# A minibinder for a Kribbella PqqD family chaperone

A tyrosine on a β-strand marks the binding site on the target, a lasso peptide biosynthesis PqqD family chaperone from Kribbella. Every structure and binding outcome here is computed, and none has been measured.

Target: MRYTLAPGMSWTDTDEGMVLLNEKSGSYLTLNRTGATVLHGILDGKSPDELIATLQASYPDASERIAADVGQLMTSFEQAGVLRP

Starting minibinder, 79 residues: MSEEEEIEKRKRELEEEVNKEVKKRLGEEYRVKLLGFLREEEELFIGVFVAKPKKKLTLEEVKEISKKIFEIVDEVLER

Here is the predicted structure of the unmutated complex.
Amino acid sequence: MRYTLAPGMSWTDTDEGMVLLNEKSGSYLTLNRTGATVLHGILDGKSPDELIATLQASYPDASERIAADVGQLMTSFEQAGVLRP
Amino acid sequence: MSEEEEIEKRKRELEEEVNKEVKKRLGEEYRVKLLGFLREEEELFIGVFVAKPKKKLTLEEVKEISKKIFEIVDEVLER
Repeated sequence: MRYTLAPGMSWTDTDEGMVLLNEKSGSYLTLNRTGATVLHGILDGKSPDELIATLQASYPDASERIAADVGQLMTSFEQAGVLRP
Repeated sequence: MSEEEEIEKRKRELEEEVNKEVKKRLGEEYRVKLLGFLREEEELFIGVFVAKPKKKLTLEEVKEISKKIFEIVDEVLER
């Protein structure tokens, strides 16, 4: 499954990670570097499973938590109207 | 309490403290939601918040607010 950025979303990278603005609702999202890494990977065509594996390799002691966190992040992106399947 | 329940409890406590400071410093219209938390590593903060209803912000203004939010998160984590 491939995700695209929802229409009306603007974003930019920051020193802290990333910020996204929903032009339609006026709401916005700020992500730290790890969250930005996940979103950039998704927009580059990587699957959530691939991103989970990459993070698990970097943080082996947090393996199960990483999968849960990435899953929650994907749900939040969809609920906030950031991504379209 | 399982390990996952403790992590979720800590995340909610952190979110509550961060929201108190955000509302105090930035305004009552702001809300922060913490989306992820990597245990025993660098703590991961990923926020979702509702833009204030009175005025639509530019992306540059959102960048400045993001800096302030991360400063608040760092302060709360040091408590």

That tyrosine, target Y28, initially meets binder L57, V62 and I65. Below, target residues are labelled as such, and all others belong to the binder. Each design is built from, and compared with, the best so far, called the working design.

## The second helix and the target's strands

Q: Is the L35K/F49L/I65T/F70E design expected to keep, gain or lose binding?

A: It is expected to lose binding. On the second helix, F70 lies against target E16, L31 and N32, whereas glutamate retains only target E16, a like charge that probably repels it. On the first strand, L35K gives up target L73. Any of the four substitutions may contribute.

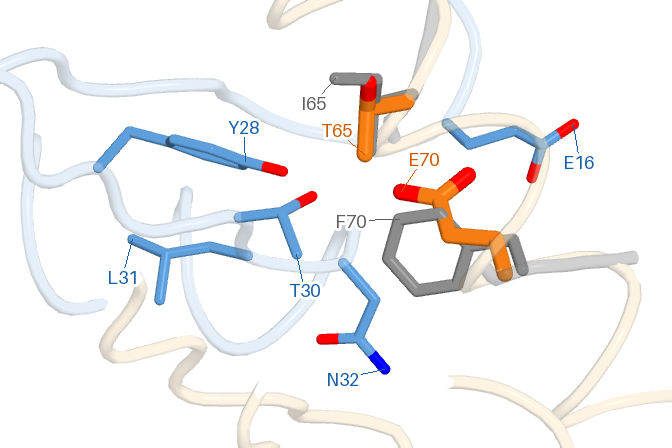
F70E and I65T near target E16, Y28 and N32, with old side chains gray, new ones orange and target residues blue. Only one of the repeated predictions is pictured each time, with dashes for its possible hydrogen bonds; a bond that most other predictions lack is treated as absent in the text.

Q: What happens to predicted affinity when K11R/L59W is introduced?

A: Predicted affinity holds about steady. L59, on the second helix, covers target S10, W11 and T12, and the larger tryptophan adds target V19 and L21. Meanwhile the first helix loses its hydrogen bonds to target Q72. The effects may cancel, and the working design is unchanged.

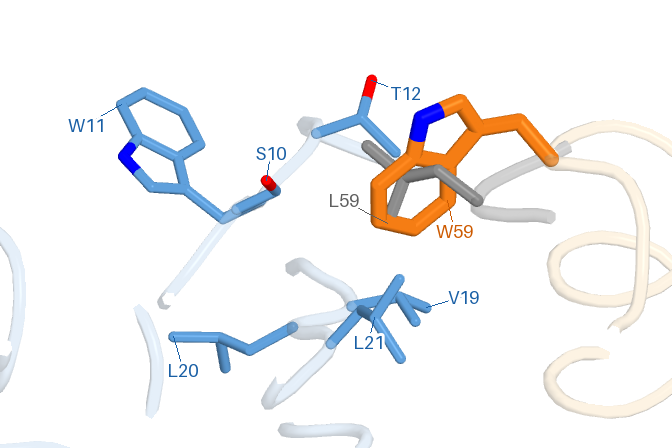
L59W beside target S10, W11, T12, V19 and L21.

Q: Is G36Q/G47I/A51L/L59W modelled as a weaker or stronger partner?

A: Stronger, the prediction suggests. On the second strand, I47 and L51 turn glancing contacts into backbone hydrogen bonds with target N32 and Y28, as in a shared β-sheet. Q36, on the first strand, reaches target Q72, and W59 adds target V19, L21 and Y28. No substitution can be credited alone, and all four enter the working design.

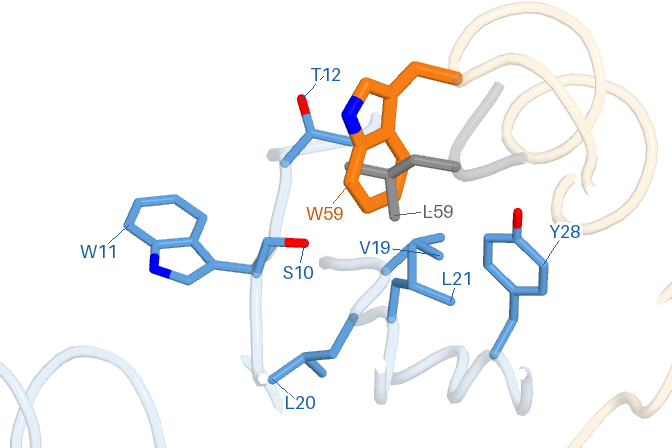
L59W among target S10, W11, T12, V19, L21 and Y28.

## The binder's strands

Q: Should Q36L/L38F/I46G/F70D keep, gain or lose binding?

A: A loss is predicted. The binder shifts, and positions 36 and 38 let go of target Q72 and D69. Glycine has no side chain to replace I46 against target T34 and L73, while D70 only grazes target E16. Lost packing is a plausible cause.

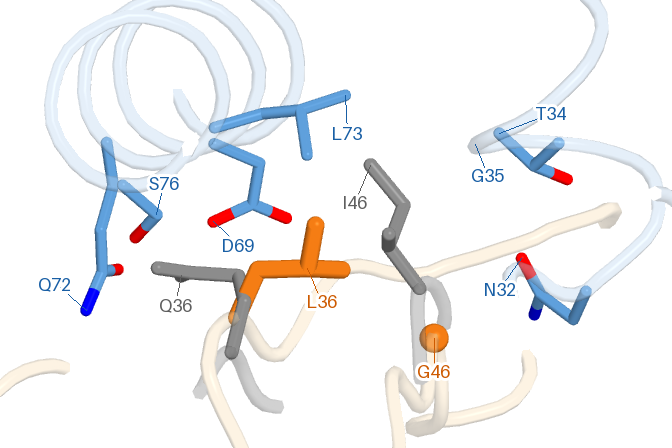
Q36L and I46G with target T34, Q72 and L73.

Q: How does computed affinity respond to V50I/V76I?

A: Computed affinity rises, and both substitutions carry forward. Position 50 rests against target L29 before and after, and position 76, on the second helix, has no lasting target contact. The contacts do not explain the gain.

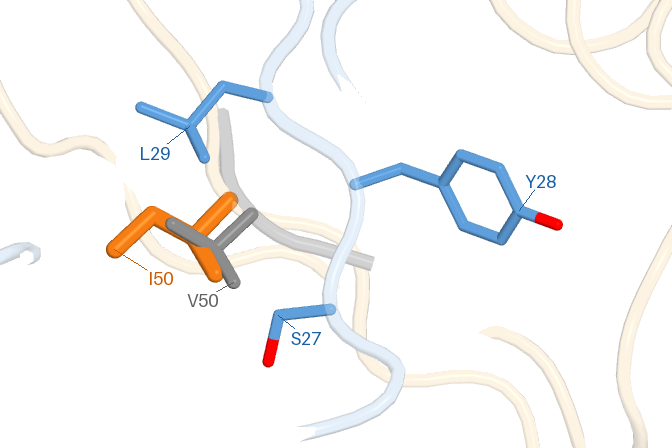
V50I beside target S27, Y28 and L29.

Q: Does L35S/F49S make a weaker or stronger predicted partner?

A: Weaker, by prediction. F49 leans on target T30 and pairs with its backbone, and serine does neither. L35S also loosens the contact with target S76. Small polar side chains probably fill these strand positions poorly.

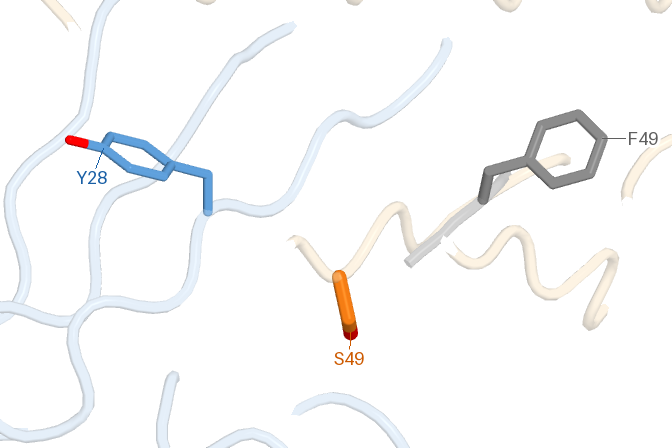
F49S near target Y28, with the old binder overlaid on the new pose.

Q: Is F49Q/K67Q expected to keep, gain or lose binding?

A: It is expected to lose binding. Q49 finds a hydrogen bond to target S27 and touches target L29, but abandons the pairing with target T30. Position 67 stays against target E16, so suspicion falls mainly on F49Q.

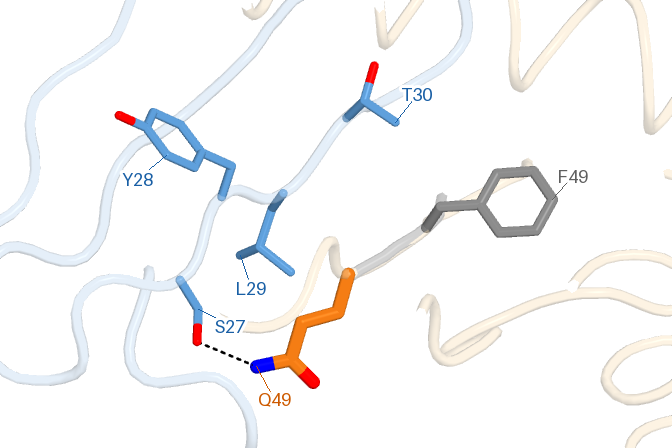
F49Q alongside target S27, L29 and T30.

Q: What does E43L/F49P do to predicted affinity?

A: Predicted affinity falls. P49 touches target Y28 but no longer pairs with target T30, consistent with proline's lack of an amide hydrogen. In the loop between the strands, L43 gains a backbone hydrogen bond to target N32, while F45 loses its bonds to target N32 and T34.

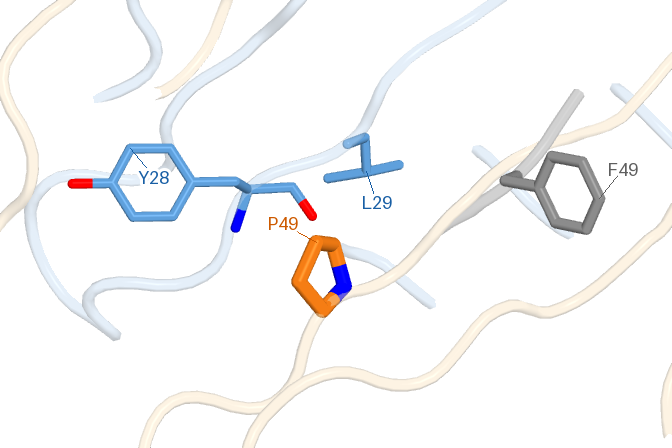
F49P near target Y28 and L29, with the old binder overlaid on the new pose.

Q: Is E43M/I46V a weaker or stronger partner in the model?

A: Weaker, as modelled. Valine, one carbon smaller, loses the contacts of I46 with target T34 and L73, and neighbouring I47 stops pairing with target N32. Position 43 has little contact to lose, which points toward I46V without isolating it.

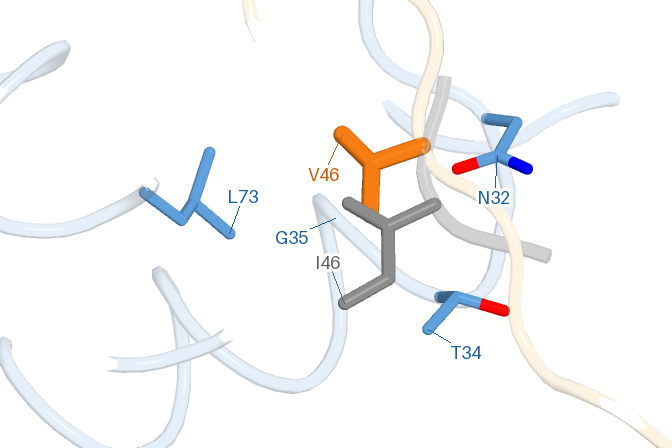
I46V with target N32, T34 and L73.

## The loop, its flanking strands and the target's helices

Q: Should L38T/F45P/P53A/E78S keep, gain or lose binding?

A: A gain is predicted, and all four join the working design. L38T trades contact with target D69 for a hydrogen bond to target R65, plausibly suiting this charged surface. P45 keeps the backbone bonds to target N32 and T34 and may stiffen the loop. P53A releases target Y28, position 78 stays out of contact, and Q36 gains a bond to the backbone of target L73.

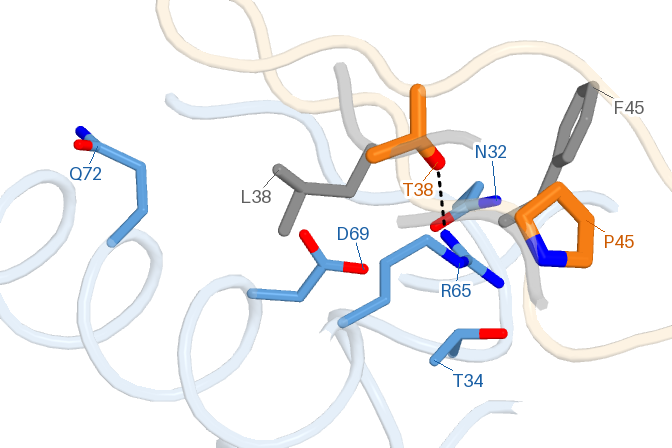
F45P and L38T with target N32, T34, R65 and D69.

Q: What happens to computed affinity with T38N/E43D/F49S/L51Y?

A: Computed affinity falls sharply. Positions 49 and 51 lose their backbone pairing with target T30 and Y28, and N38 drops the bond to target R65. A new backbone bond from D43 to target T34 apparently cannot offset the loosened strand.

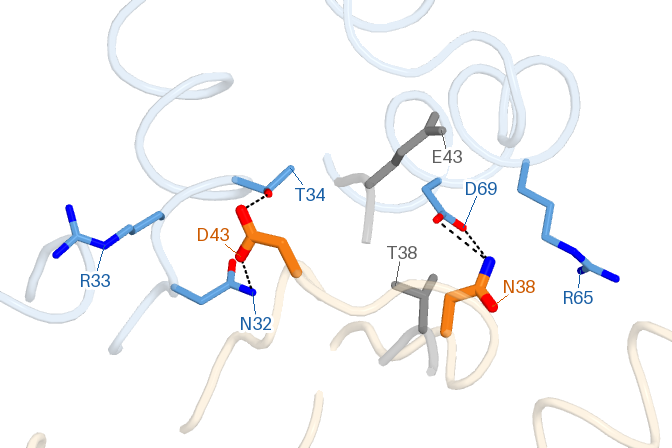
E43D and T38N near target T34, R65 and D69, with the old binder overlaid on the new pose.

Q: Is E40D/V73I predicted to be a weaker or stronger partner?

A: Stronger, the model suggests, and both are retained. In the loop, D40 just brushes the oppositely charged target R65, where E40 has no stable contact. Position 73 stays off the interface. Charge attraction may help, but the contacts explain little.

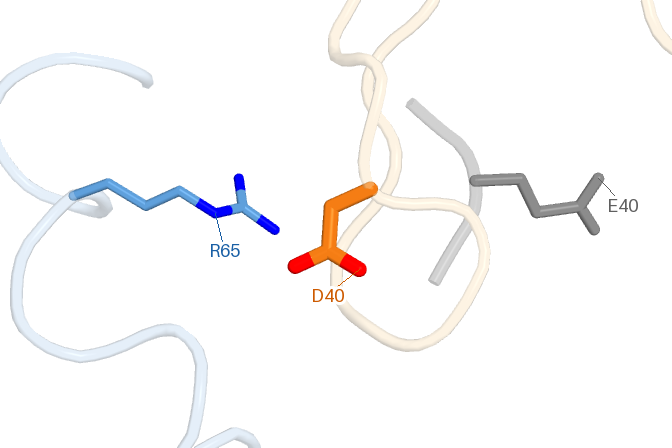
E40D near target R65.

Q: Is D40E/L44R/K56E/K63R expected to keep, gain or lose binding?

A: It is expected to lose binding. L44 nestles among target T34, Y59 and I66. Arginine hydrogen-bonds to the first two but gives up the third, along with a backbone bond to target R65, so this niche may prefer a nonpolar side chain. Like charges also approach: R39 to target R65, and E42 to target D69.

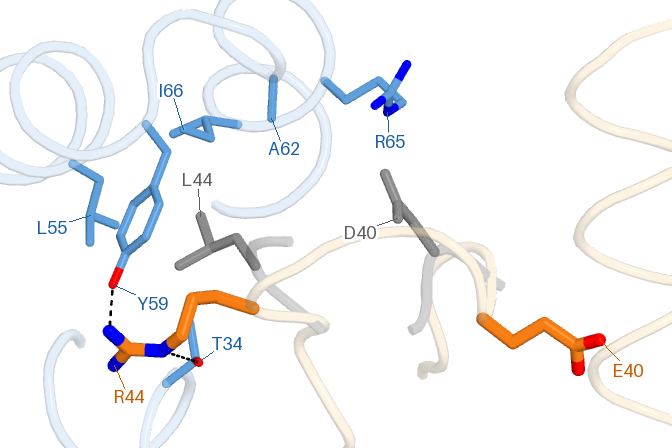
L44R and D40E with target T34, Y59, R65 and I66.

Q: How does Q36T/F49Y affect predicted affinity?

A: Predicted affinity drops steeply. Threonine keeps the hydrogen bond to target S76 but seems too short for those Q36 makes to the backbone of target D69 and L73. Y49 preserves the contacts with target T30, so the visible damage is at position 36, though the added hydroxyl may also cost something.

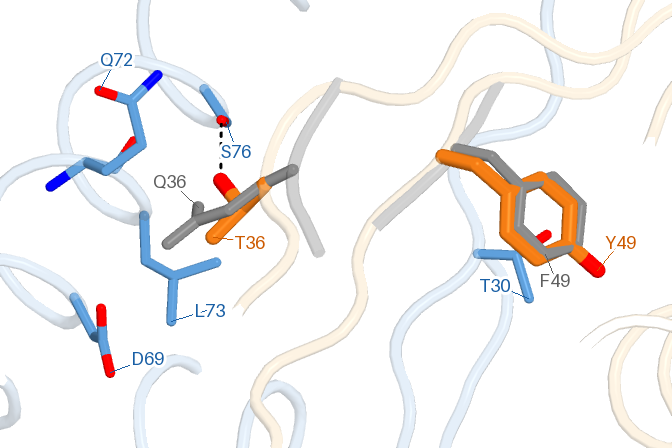
Q36T and F49Y with target T30, D69, L73 and S76.

## Around the target's strands and their margins

Q: Is L44I/V48I/K52R/K67F modelled as a weaker or stronger partner?

A: Weaker, by prediction. I48 extends from target L31 to target L29, L73 and F77, and R52 bonds to target S27. However, I44 keeps only target Y59 among leucine's partners, and L35 leaves target S76. These losses may outweigh the new contacts.

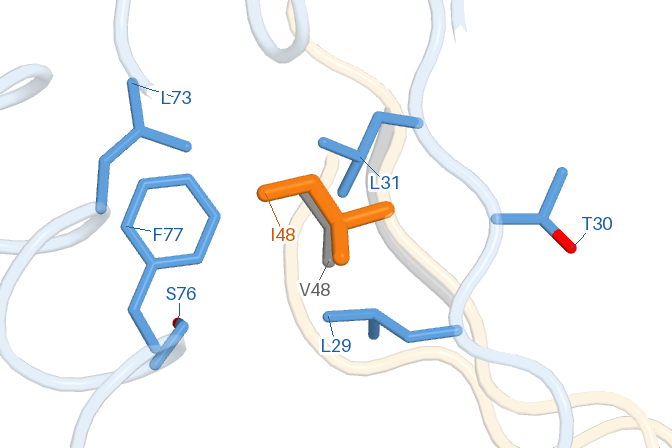
V48I among target L29, L31, L73 and F77.

Q: Should K52L/L57Y keep, gain or lose binding?

A: A loss is predicted. Loop position 57 keeps both its backbone bond and its packing with target Y28. K52L removes a faint contact with target S27, and L35 slips from target S76. These modest changes offer no clear explanation.

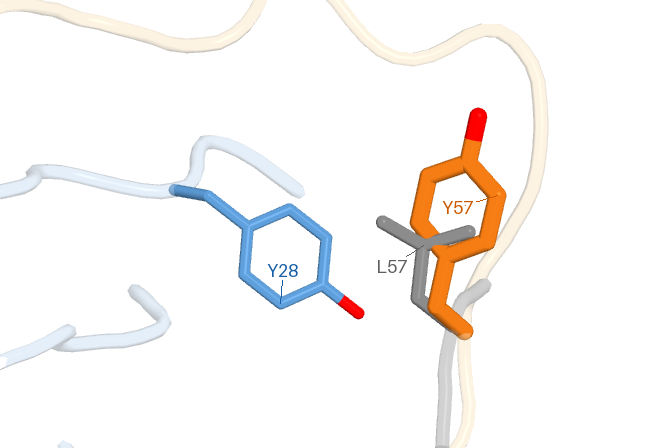
L57Y beside target Y28.

Q: What happens to modelled affinity when P45G/V62I/K63E/F70I is introduced?

A: Modelled affinity falls a long way. Flexible G45 loses the backbone bond to target T34, and I70 no longer reaches target N32. Position 63 moves from target T12 to target T14, while I62 keeps valine's partners. Weakened support around target N32 and T34 is one possible cause.

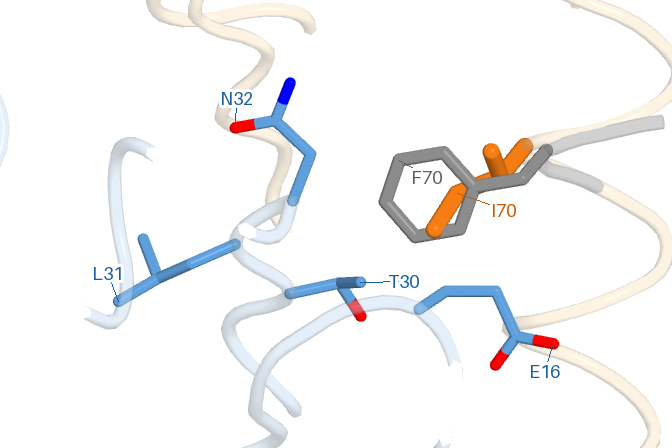
F70I with target E16, T30 and N32.

Q: Does E43D/L44N/K52D/S66P make a weaker or stronger predicted partner?

A: Far weaker, as computed. Positions 43, 44 and 52 all disengage, emptying the niche L44 fills. P66 exchanges a hydrogen bond to target E16 for contact with target V19 and T30. Proline may distort the second helix, which would fit W59 leaving target S10, W11 and L21.

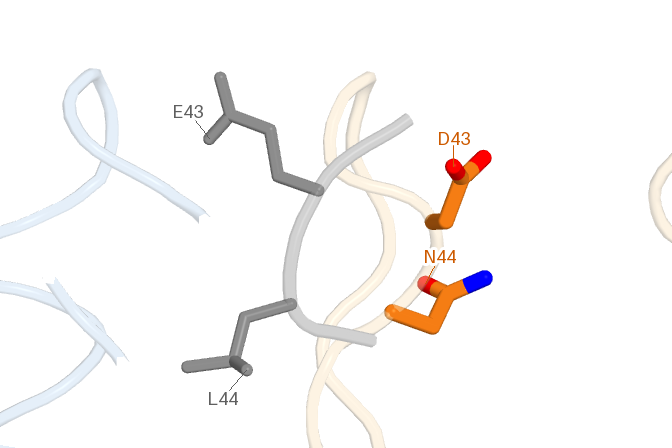
L44N and E43D, with the old binder overlaid on the new pose and no target residue near enough to draw.

Q: Is Q36H/W59F expected to keep, gain or lose binding?

A: A large loss is expected. Histidine still lies against target Q72 and L73 but makes none of glutamine's hydrogen bonds. F59 keeps tryptophan's partners and adds target V19. Position 36 is thus the likelier cause, although the smaller ring at 59 may contribute.

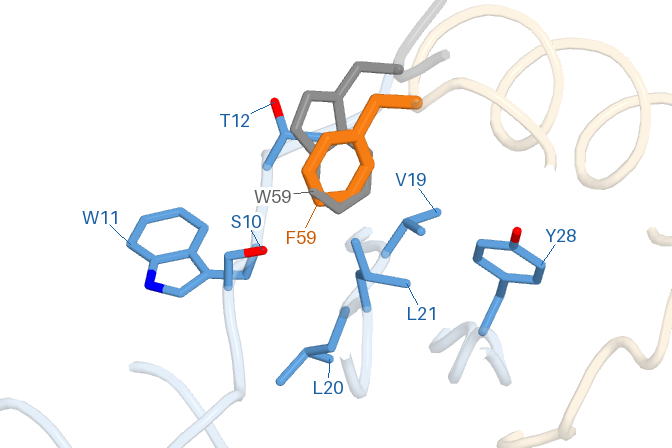
W59F among target S10, W11, T12, V19 and L21.

## The whole interface

The best design, predicted to be far better than the start, carries G36Q/L38T/E40D/F45P/G47I/V50I/A51L/P53A/L59W/V73I/V76I/E78S.

Final sequence: MSEEEEIEKRKRELEEEVNKEVKKRLGEEYRVKLLQFTRDEEELPIIVFILKAKKKLTWEEVKEISKKIFEIIDEILSR

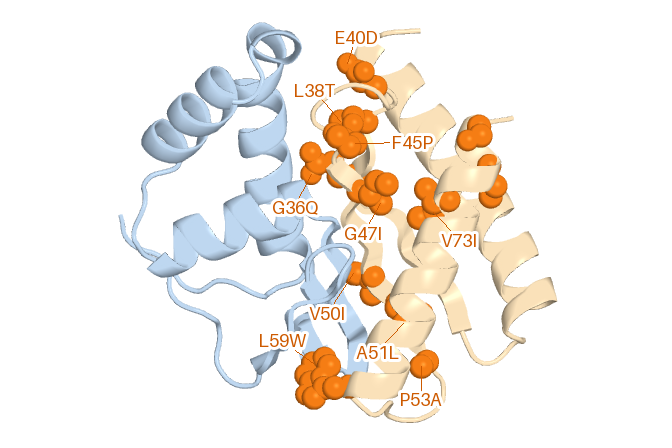
The final complex, with the target pale blue, the binder pale orange and side chains that differ from the start as orange spheres.

The predictions favor a binder strand whose backbone pairs with target N32, T30 and Y28, here through hydrophobic I47, F49 and L51. Beside it, L57 and V62 cover target Y28, a large aromatic at 59 spans target S10, W11, T12 and L21, and F70 lies over target E16, T30 and N32.

Toward the target's helices, they favor glutamine at 36 for its hydrogen bonds, leucine at 44 against target Y59 and I66, and isoleucine at 46 against target T34 and L73, with proline between the last two.

Because substitutions come in groups, each preference is an inference. The designs that fare worse in prediction suggest avoiding replacement of Q36, L44 or F49, smaller side chains at 46, glycine at 45, acids at 70 near target E16, and proline within the second helix.